Engineer: The target is the cell division protein FtsH from Planctomycetota: MNTPERSQEICTAYHEAGHAVIALVFERPVQKVSILPDQRRLGHCELRKGVSRASQDRLEADILILLAGVVAEAIHSGTYNWTGAAMDLQSVRRLAVMRSGQGQADKLTRRLLAKTEHLLQQTRNWNAVEQIAAELIAKKSLSGRAARHYFEQMAK

The starting binder is a nanobody, numbered sequentially along its chain: DVQLVESGGGLVNPGGSLRLSCAASGRTLSTYDMGWFRQAPGKEREFVVAINSNGDTLDAVSLEGRFTISRDNAKNTVYLQINSLRPEDTAVYYCASQPPGIRGLLLFLGAADYWGQGTLVTVSS

The two are predicted to dock like this:
Amino acid sequence: MNTPERSQEICTAYHEAGHAVIALVFERPVQKVSILPDQRRLGHCELRKGVSRASQDRLEADILILLAGVVAEAIHSGTYNWTGAAMDLQSVRRLAVMRSGQGQADKLTRRLLAKTEHLLQQTRNWNAVEQIAAELIAKKSLSGRAARHYFEQMAK
Amino acid sequence: DVQLVESGGGLVNPGGSLRLSCAASGRTLSTYDMGWFRQAPGKEREFVVAINSNGDTLDAVSLEGRFTISRDNAKNTVYLQINSLRPEDTAVYYCASQPPGIRGLLLFLGAADYWGQGTLVTVSS
């Protein structure tokens, strides 16, 4: 039986592993993955700075990466934590309007949510999520090199 | 088919409070995610608050906790309590619903399967 704190830690680990795996699917370098709290959130996944945001393919990838945290958590637990996802979901809405305009943002977000779920449910990707989450639960943080290592092992 | 009907809008003074209602018909929505949105003149429709079947809620951070959602499943109705009203709260307020699950996340992203017609709230100076 898990305590409430342990259950939250496990959910956070899947949330951050989801971000990391989908970032790696789109070949975005990952700097660090952590479930240690900071001032604003329960955990975080840091990506390399300085990458251009001009491409529409880039904006869709950014949306998929942001959705991946809450979606991975939902796949693991059978539900989703609304409060833990609030910042990511605000960013998703903003990017969707930027990518497609106000009139098409609903359609875009529906499509990209379905795509995020599909990507995470691919066996190789989900195995990577589980491995990274297990390491986060054990070690509380991972370097980007470690996260990439686990991702590349499962891609075989 | 689901129909959502908002009521309770009107003219209110700054600093006041108002309670909006959203009555659902055509289907019992006790298992649905429910939310409130608003659209001020010339602006995008924006997320205000949402509630799931378990009673968990999420509000827009920018609204500083002045907006509280609740539900009464026996009446198939959700409510929006608006406190400390400000002129910038003037908008048409919409009720929305979404089936639960991963697709329920769409409610926070401004996409929902069912929308009400809206009720106007005007905050005078």

Analyst: Every structure and binding effect here is a computed prediction, not a measurement.

Engineer: The binder's CDR3 residue F108 rests on target W82 and L89. Could F108->L weaken the interaction?

Analyst: Unlikely; it is predicted to strengthen it, and this design becomes the parent. Leucine remains hydrophobic and touches the same partners, so the contacts don't explain the gain.

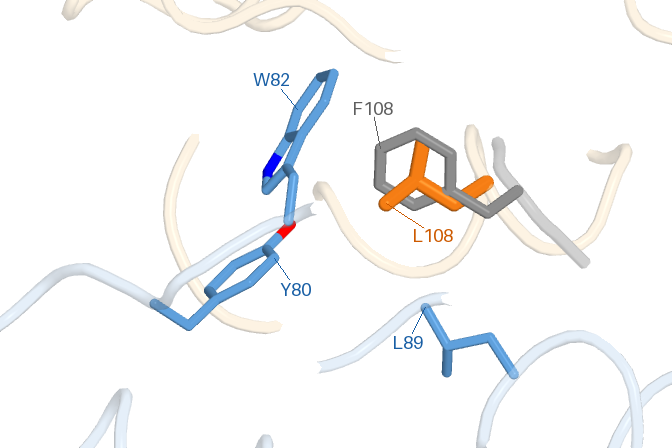
F108->L near target Y80, W82 and L89, with the old side chain gray, the new orange and target residues blue. These views use one predicted model apiece and draw its polar contacts as dashes; a bond that most other predictions lack is treated as absent in the text.

Engineer: Binder Y32 in CDR1 has no steady contact, L108 touches target W82 and L89, and L109 meets target L89 and V92. State whether Y32->D, L108->Y and L109->F together are favourable or unfavourable.

Analyst: Favourable in the prediction, so all three carry forward. D32 remains uninvolved. Y108 adds packing and a backbone hydrogen bond with target R93, while F109 adds target L67 and T109 and a backbone hydrogen bond with R110. Binder D33, N52 and N54 gain hydrogen bonds to the target's T79–Y80 loop. The rings may fill the hydrophobic surface better, though the credit is shared.

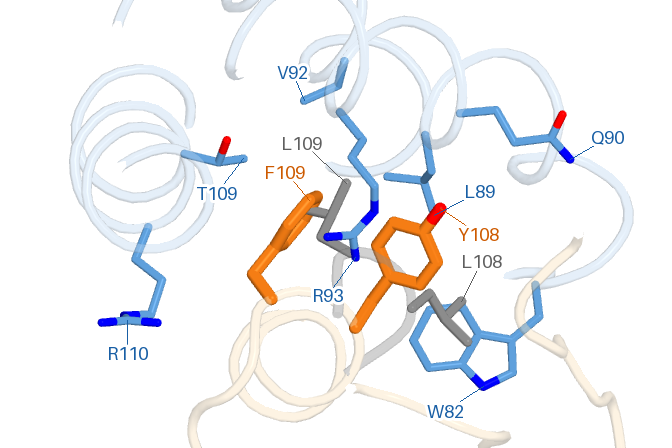
L108->Y and L109->F beside target W82, L89, V92 and R93.

Engineer: Binder Y108 lies against target W82, L89 and R93, and G110 grazes target D106 and R110. Does Y108->E with G110->S strengthen binding?

Analyst: No, predicted binding gets much weaker, with no reliable bound arrangement. Burying glutamate against W82 and L89 is probably costly, though serine may contribute.

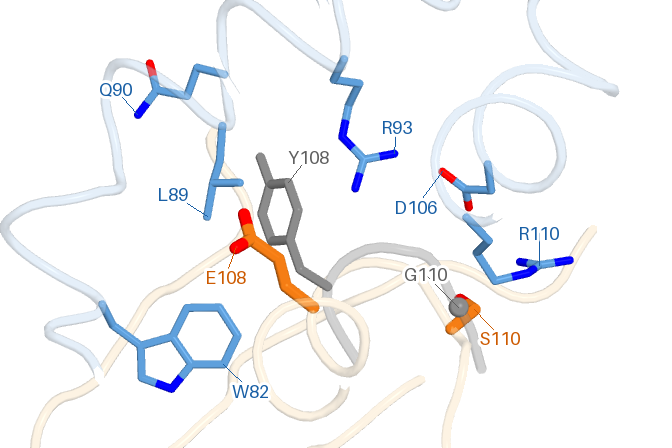
Y108->E and G110->S overlaid on the parent's pose, near target W82, L89 and R110.

Engineer: In CDR2, D56 hydrogen-bonds to target W82 and T83. In CDR3, I102 contacts target A74, I75 and E117. Could D56->R with I102->K weaken the interaction?

Analyst: Yes, it likely weakens it greatly. R56 merely rests on T83, and K102 only brushes target Y80 and E117. Arginine cannot replace aspartate as a hydrogen-bond acceptor, and lysine probably suits the A74–I75 patch poorly.

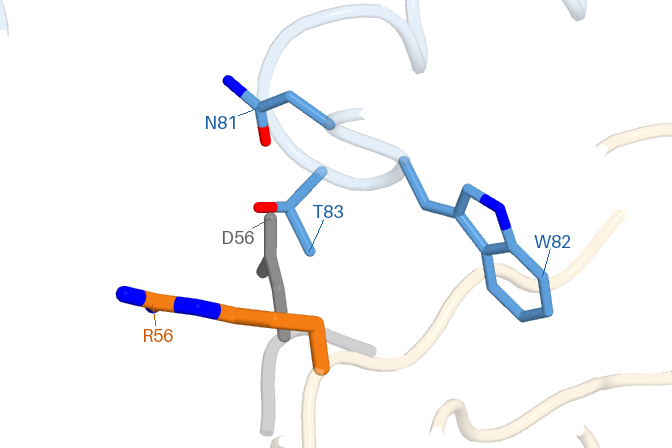
D56->R beside target N81, W82 and T83.

Engineer: Binder N54 hydrogen-bonds to target T79, and G104 skims target Y80 and W82. Is N54->H with G104->N favourable or unfavourable?

Analyst: Strongly unfavourable, by prediction. H54 loses the hydrogen bond. N104 settles against Y80, but binder L105 and Y108 lose W82, so the added side chain may displace CDR3.

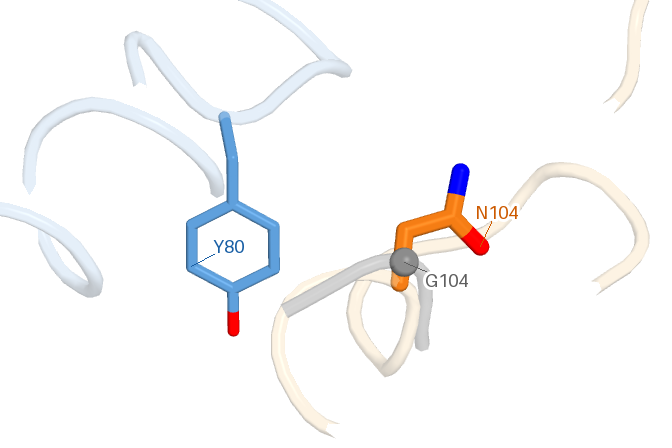
G104->N beside target Y80.

Engineer: Binder L105 contacts target V70, Y80, W82 and L113, while F109 sits among target L67, L89, V92 and T109. Does L105->H with F109->W strengthen binding?

Analyst: No, binding is expected to fall sharply, and no dependable pose emerges. Histidine may be too polar for its surroundings, tryptophan too bulky, or both.

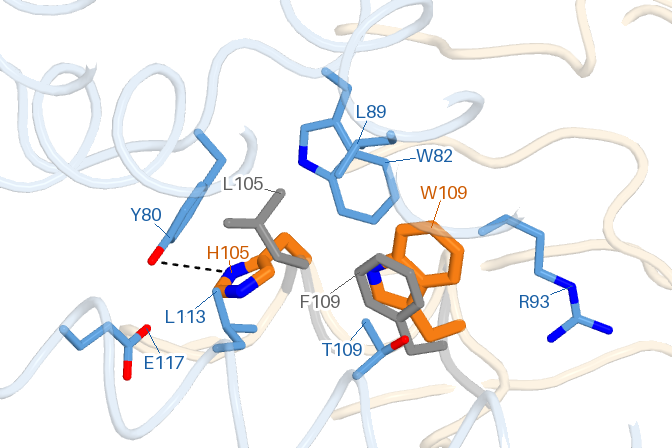
L105->H and F109->W near target Y80, W82, L89 and L113.

Engineer: Binder D56 bonds to the backbone of target W82 and T83, and G110 lies lightly against target D106 and R110. Could D56->P with G110->S weaken the interaction?

Analyst: Yes, the predicted loss is large. S110 gains a hydrogen bond to D106, but P56 keeps only packing against W82. Proline cannot reproduce aspartate's side-chain bonds, which probably help anchor CDR2.

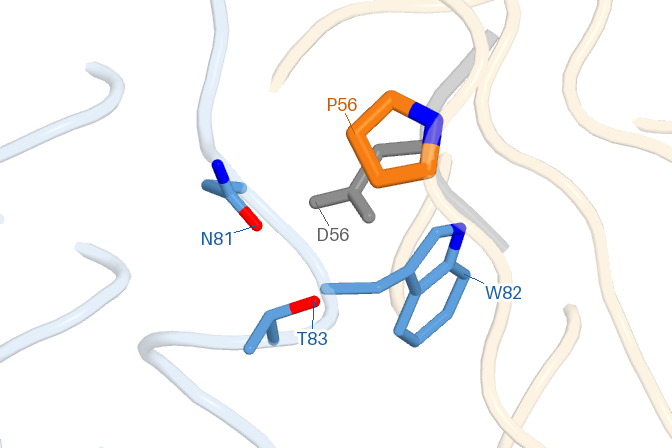
D56->P beside target N81, W82 and T83.

Engineer: Binder F109 covers target L67, L89 and V92, with G110 near target D106. State whether F109->S with G110->D is favourable or unfavourable.

Analyst: Very unfavourable in the model, which finds no convincing pose. Serine would leave the hydrophobic pocket unfilled, and aspartate could repel D106.

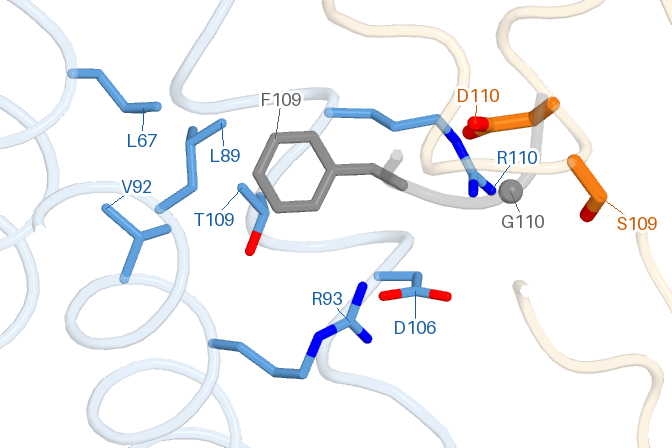
F109->S and G110->D overlaid on the parent's pose, near target L67, L89, V92 and D106.

Engineer: A50 in CDR2 touches target W82, and G110 hardly meets target D106 and R110. Does A50->P with G110->A strengthen binding?

Analyst: No, predicted binding stays about the same, and the parent is kept. P50 still touches W82, while A110 has no steady partner. Contacts gained and lost elsewhere may cancel, and these compact side chains seem tolerated together.

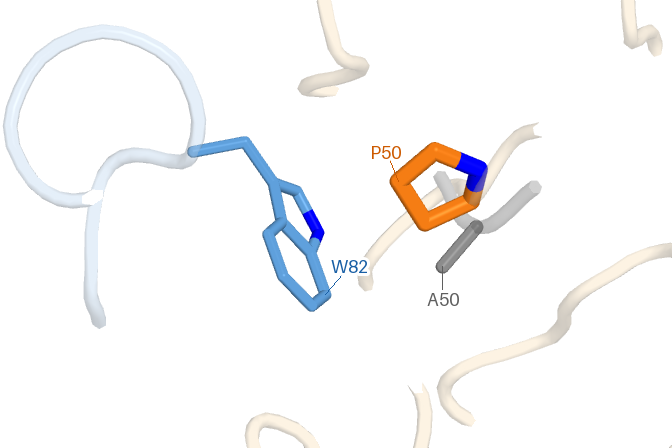
A50->P beside target W82.

Engineer: Binder F109 reaches target L67, L89, V92 and T109, with a backbone hydrogen bond to R110. Could F109->L alone weaken the interaction?

Analyst: Yes, it likely weakens it substantially. Leucine retains L89, V92 and T109 and adds target R93, but loses L67 and the hydrogen bond. This isolates phenylalanine's value, which probably comes from reaching further into the pocket.

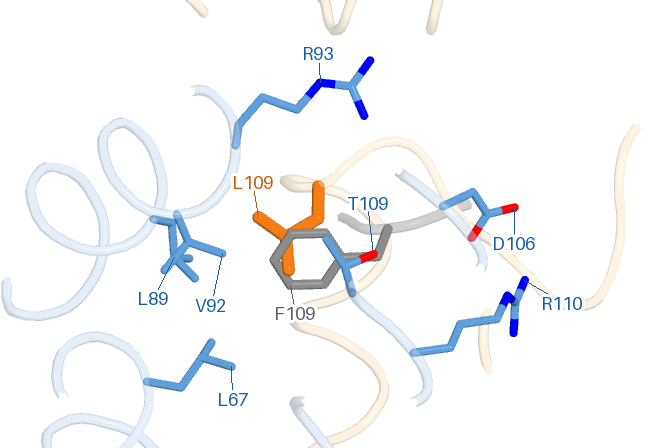
F109->L among target L67, L89, V92 and T109.

Engineer: G101 in CDR3 brushes target G78 and Y80. Is G101->S favourable or unfavourable?

Analyst: Unfavourable, as modelled. Serine only grazes Y80, and binder N54 loses its hydrogen bond to target T79. The loop may need glycine's backbone freedom here.

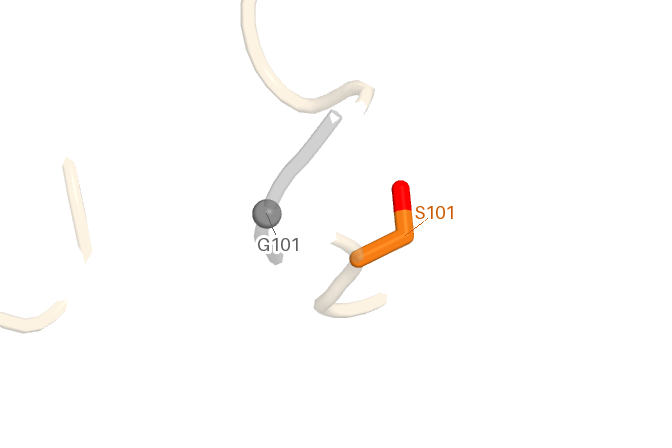
G101->S, with the old binder overlaid on the new pose.

Engineer: Binder N52 bonds to target Y80's backbone, L58 contacts target W82 and A86, and G101 skirts target G78. Does combining N52->S, L58->E and G101->N strengthen binding?

Analyst: No, predicted binding gets far weaker, without a trustworthy pose. Serine may be too short for the bond, glutamate puts charge on a hydrophobic patch, and asparagine may strain CDR3. Their effects cannot be separated.

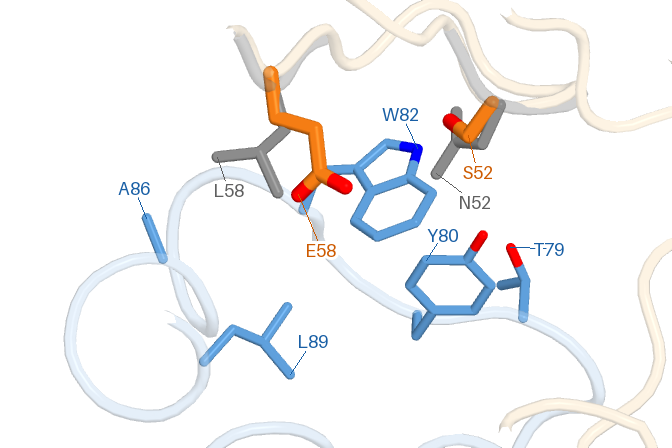
N52->S and L58->E overlaid on the parent's pose, near target Y80, W82 and A86.

Engineer: Binder A50 rests on target W82, while G101 and G110 lightly touch target Y80 and R110, respectively. Could A50->M, G101->V and G110->W weaken the interaction?

Analyst: Yes, a severe loss is predicted, and the binder finds no settled placement. Each mutation enlarges a small residue, so crowding is plausible.

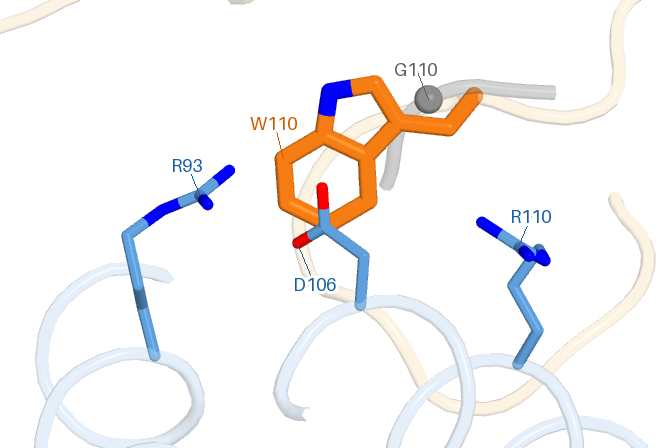
G110->W overlaid on the parent's pose, near target R93, D106 and R110.

Engineer: Binder G101 and G104 skim target Y80, and L105 contacts target V70, Y80, W82 and L113. State whether G101->D, G104->S and L105->V together are favourable or unfavourable.

Analyst: Markedly unfavourable, by prediction. D101 has no steady contact. S104 hydrogen-bonds to W82, but V105 loses V70 and W82 while gaining target L89. Binder D33, N52 and N54 lose their hydrogen bonds, suggesting that reshaping CDR3 disturbs neighbouring loops.

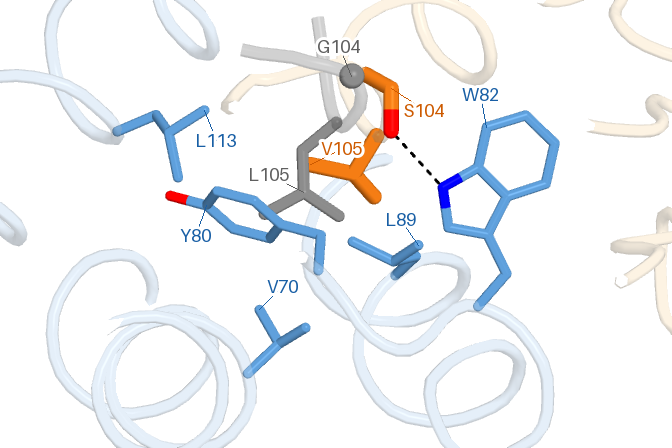
G104->S and L105->V near target V70, Y80, W82 and L113.

Engineer: Binder D33 hydrogen-bonds to target Y80, T57 grazes target W82 and T83, and I102 meets target A74, I75 and E117. Does combining D33->L, T57->L and I102->L strengthen binding?

Analyst: No, computed binding gets much weaker. L33 trades its hydrogen bond for packing on W82, and L57 only brushes T83. L102 loses E117 but gains a backbone bond with Y80. Binder N54 and D56 also lose hydrogen bonds, so the extra hydrophobicity apparently cannot replace the polar network.

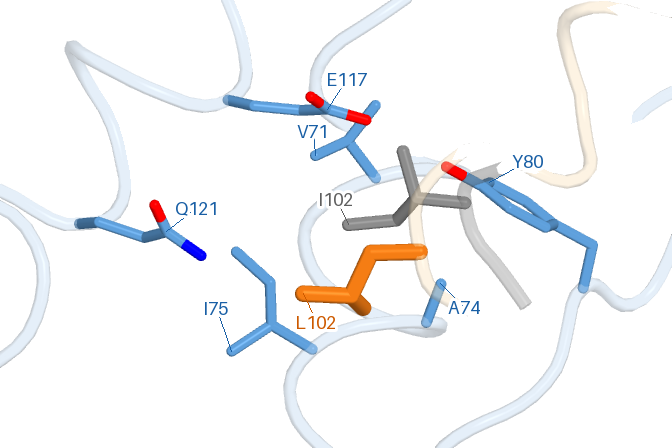
I102->L near target A74, I75, Y80 and E117.

Engineer: Binder Y108 and F109 span target W82, L89, V92 and L67, with backbone hydrogen bonds to R93 and R110. Could Y108->L with F109->L weaken the interaction?

Analyst: Yes, it likely weakens it. The leucines keep W82, L89 and V92 but lose L67 and both bonds. The drop is smaller than for F109->L alone, suggesting that tyrosine's usefulness depends on the neighbouring phenylalanine.

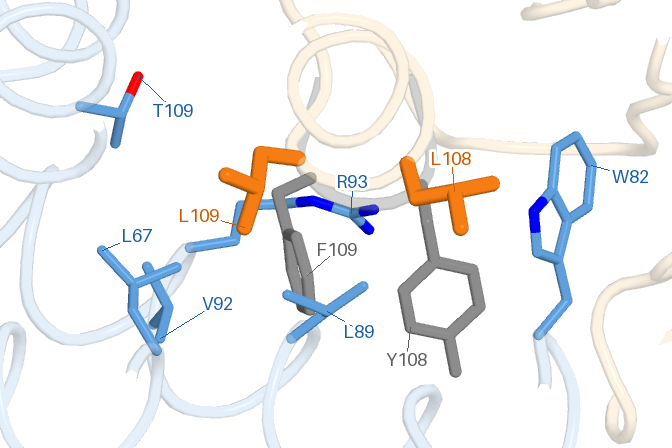
Y108->L and F109->L near target L67, W82, L89 and R93, with the old binder overlaid on the new pose.

Engineer: In CDR2, T57 lightly touches target W82 and T83, and L58 contacts target W82 and A86. Is T57->S with L58->I favourable or unfavourable?

Analyst: Favourable in the prediction, and both carry forward. The partners are unchanged, so contacts don't explain the gain. Isoleucine may fit W82 more snugly, but neither mutation is isolated.

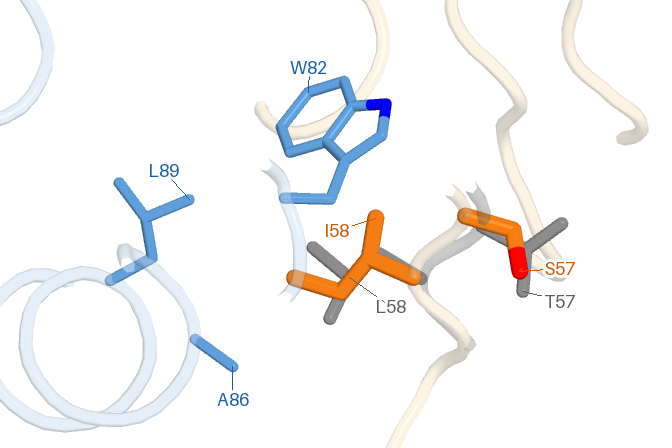
T57->S and L58->I near target W82, A86 and L89.

Engineer: Which design is best overall?

Analyst: That last one, predicted to bind far better than the start. It carries Y32->D, T57->S, L58->I, F108->Y and L109->F: DVQLVESGGGLVNPGGSLRLSCAASGRTLSTDDMGWFRQAPGKEREFVVAINSNGDSIDAVSLEGRFTISRDNAKNTVYLQINSLRPEDTAVYYCASQPPGIRGLLLYFGAADYWGQGTLVTVSS

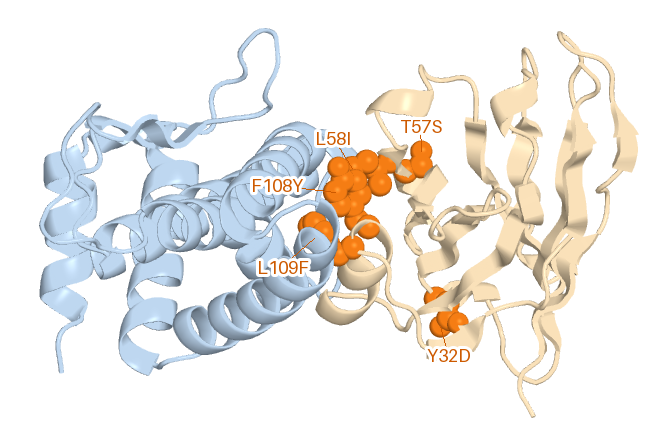
The final complex, with the target pale blue, the binder pale orange and changed side chains as orange spheres.

Engineer: What does this target want from a binder?

Analyst: The predictions favour hydrophobic CDR3 side chains against its helices. The best-supported choice is binder F109, in the pocket formed by target L67, L89, V92 and T109. Binder Y108, L105 and I58 surround target W82, while I102 meets target A74 and L106 meets target L113.

Along the target's T79–T83 stretch, they favour short hydrogen-bonding side chains: binder D33, N52, N54 and D56. They also favour glycine at binder 101, probably at 104 too, and small residues at 50 and 110.

They disfavour charge on the hydrophobic patches, shrinking F109, crowding the glycine positions and trading the polar network for extra packing, though much of that evidence comes from combined mutations.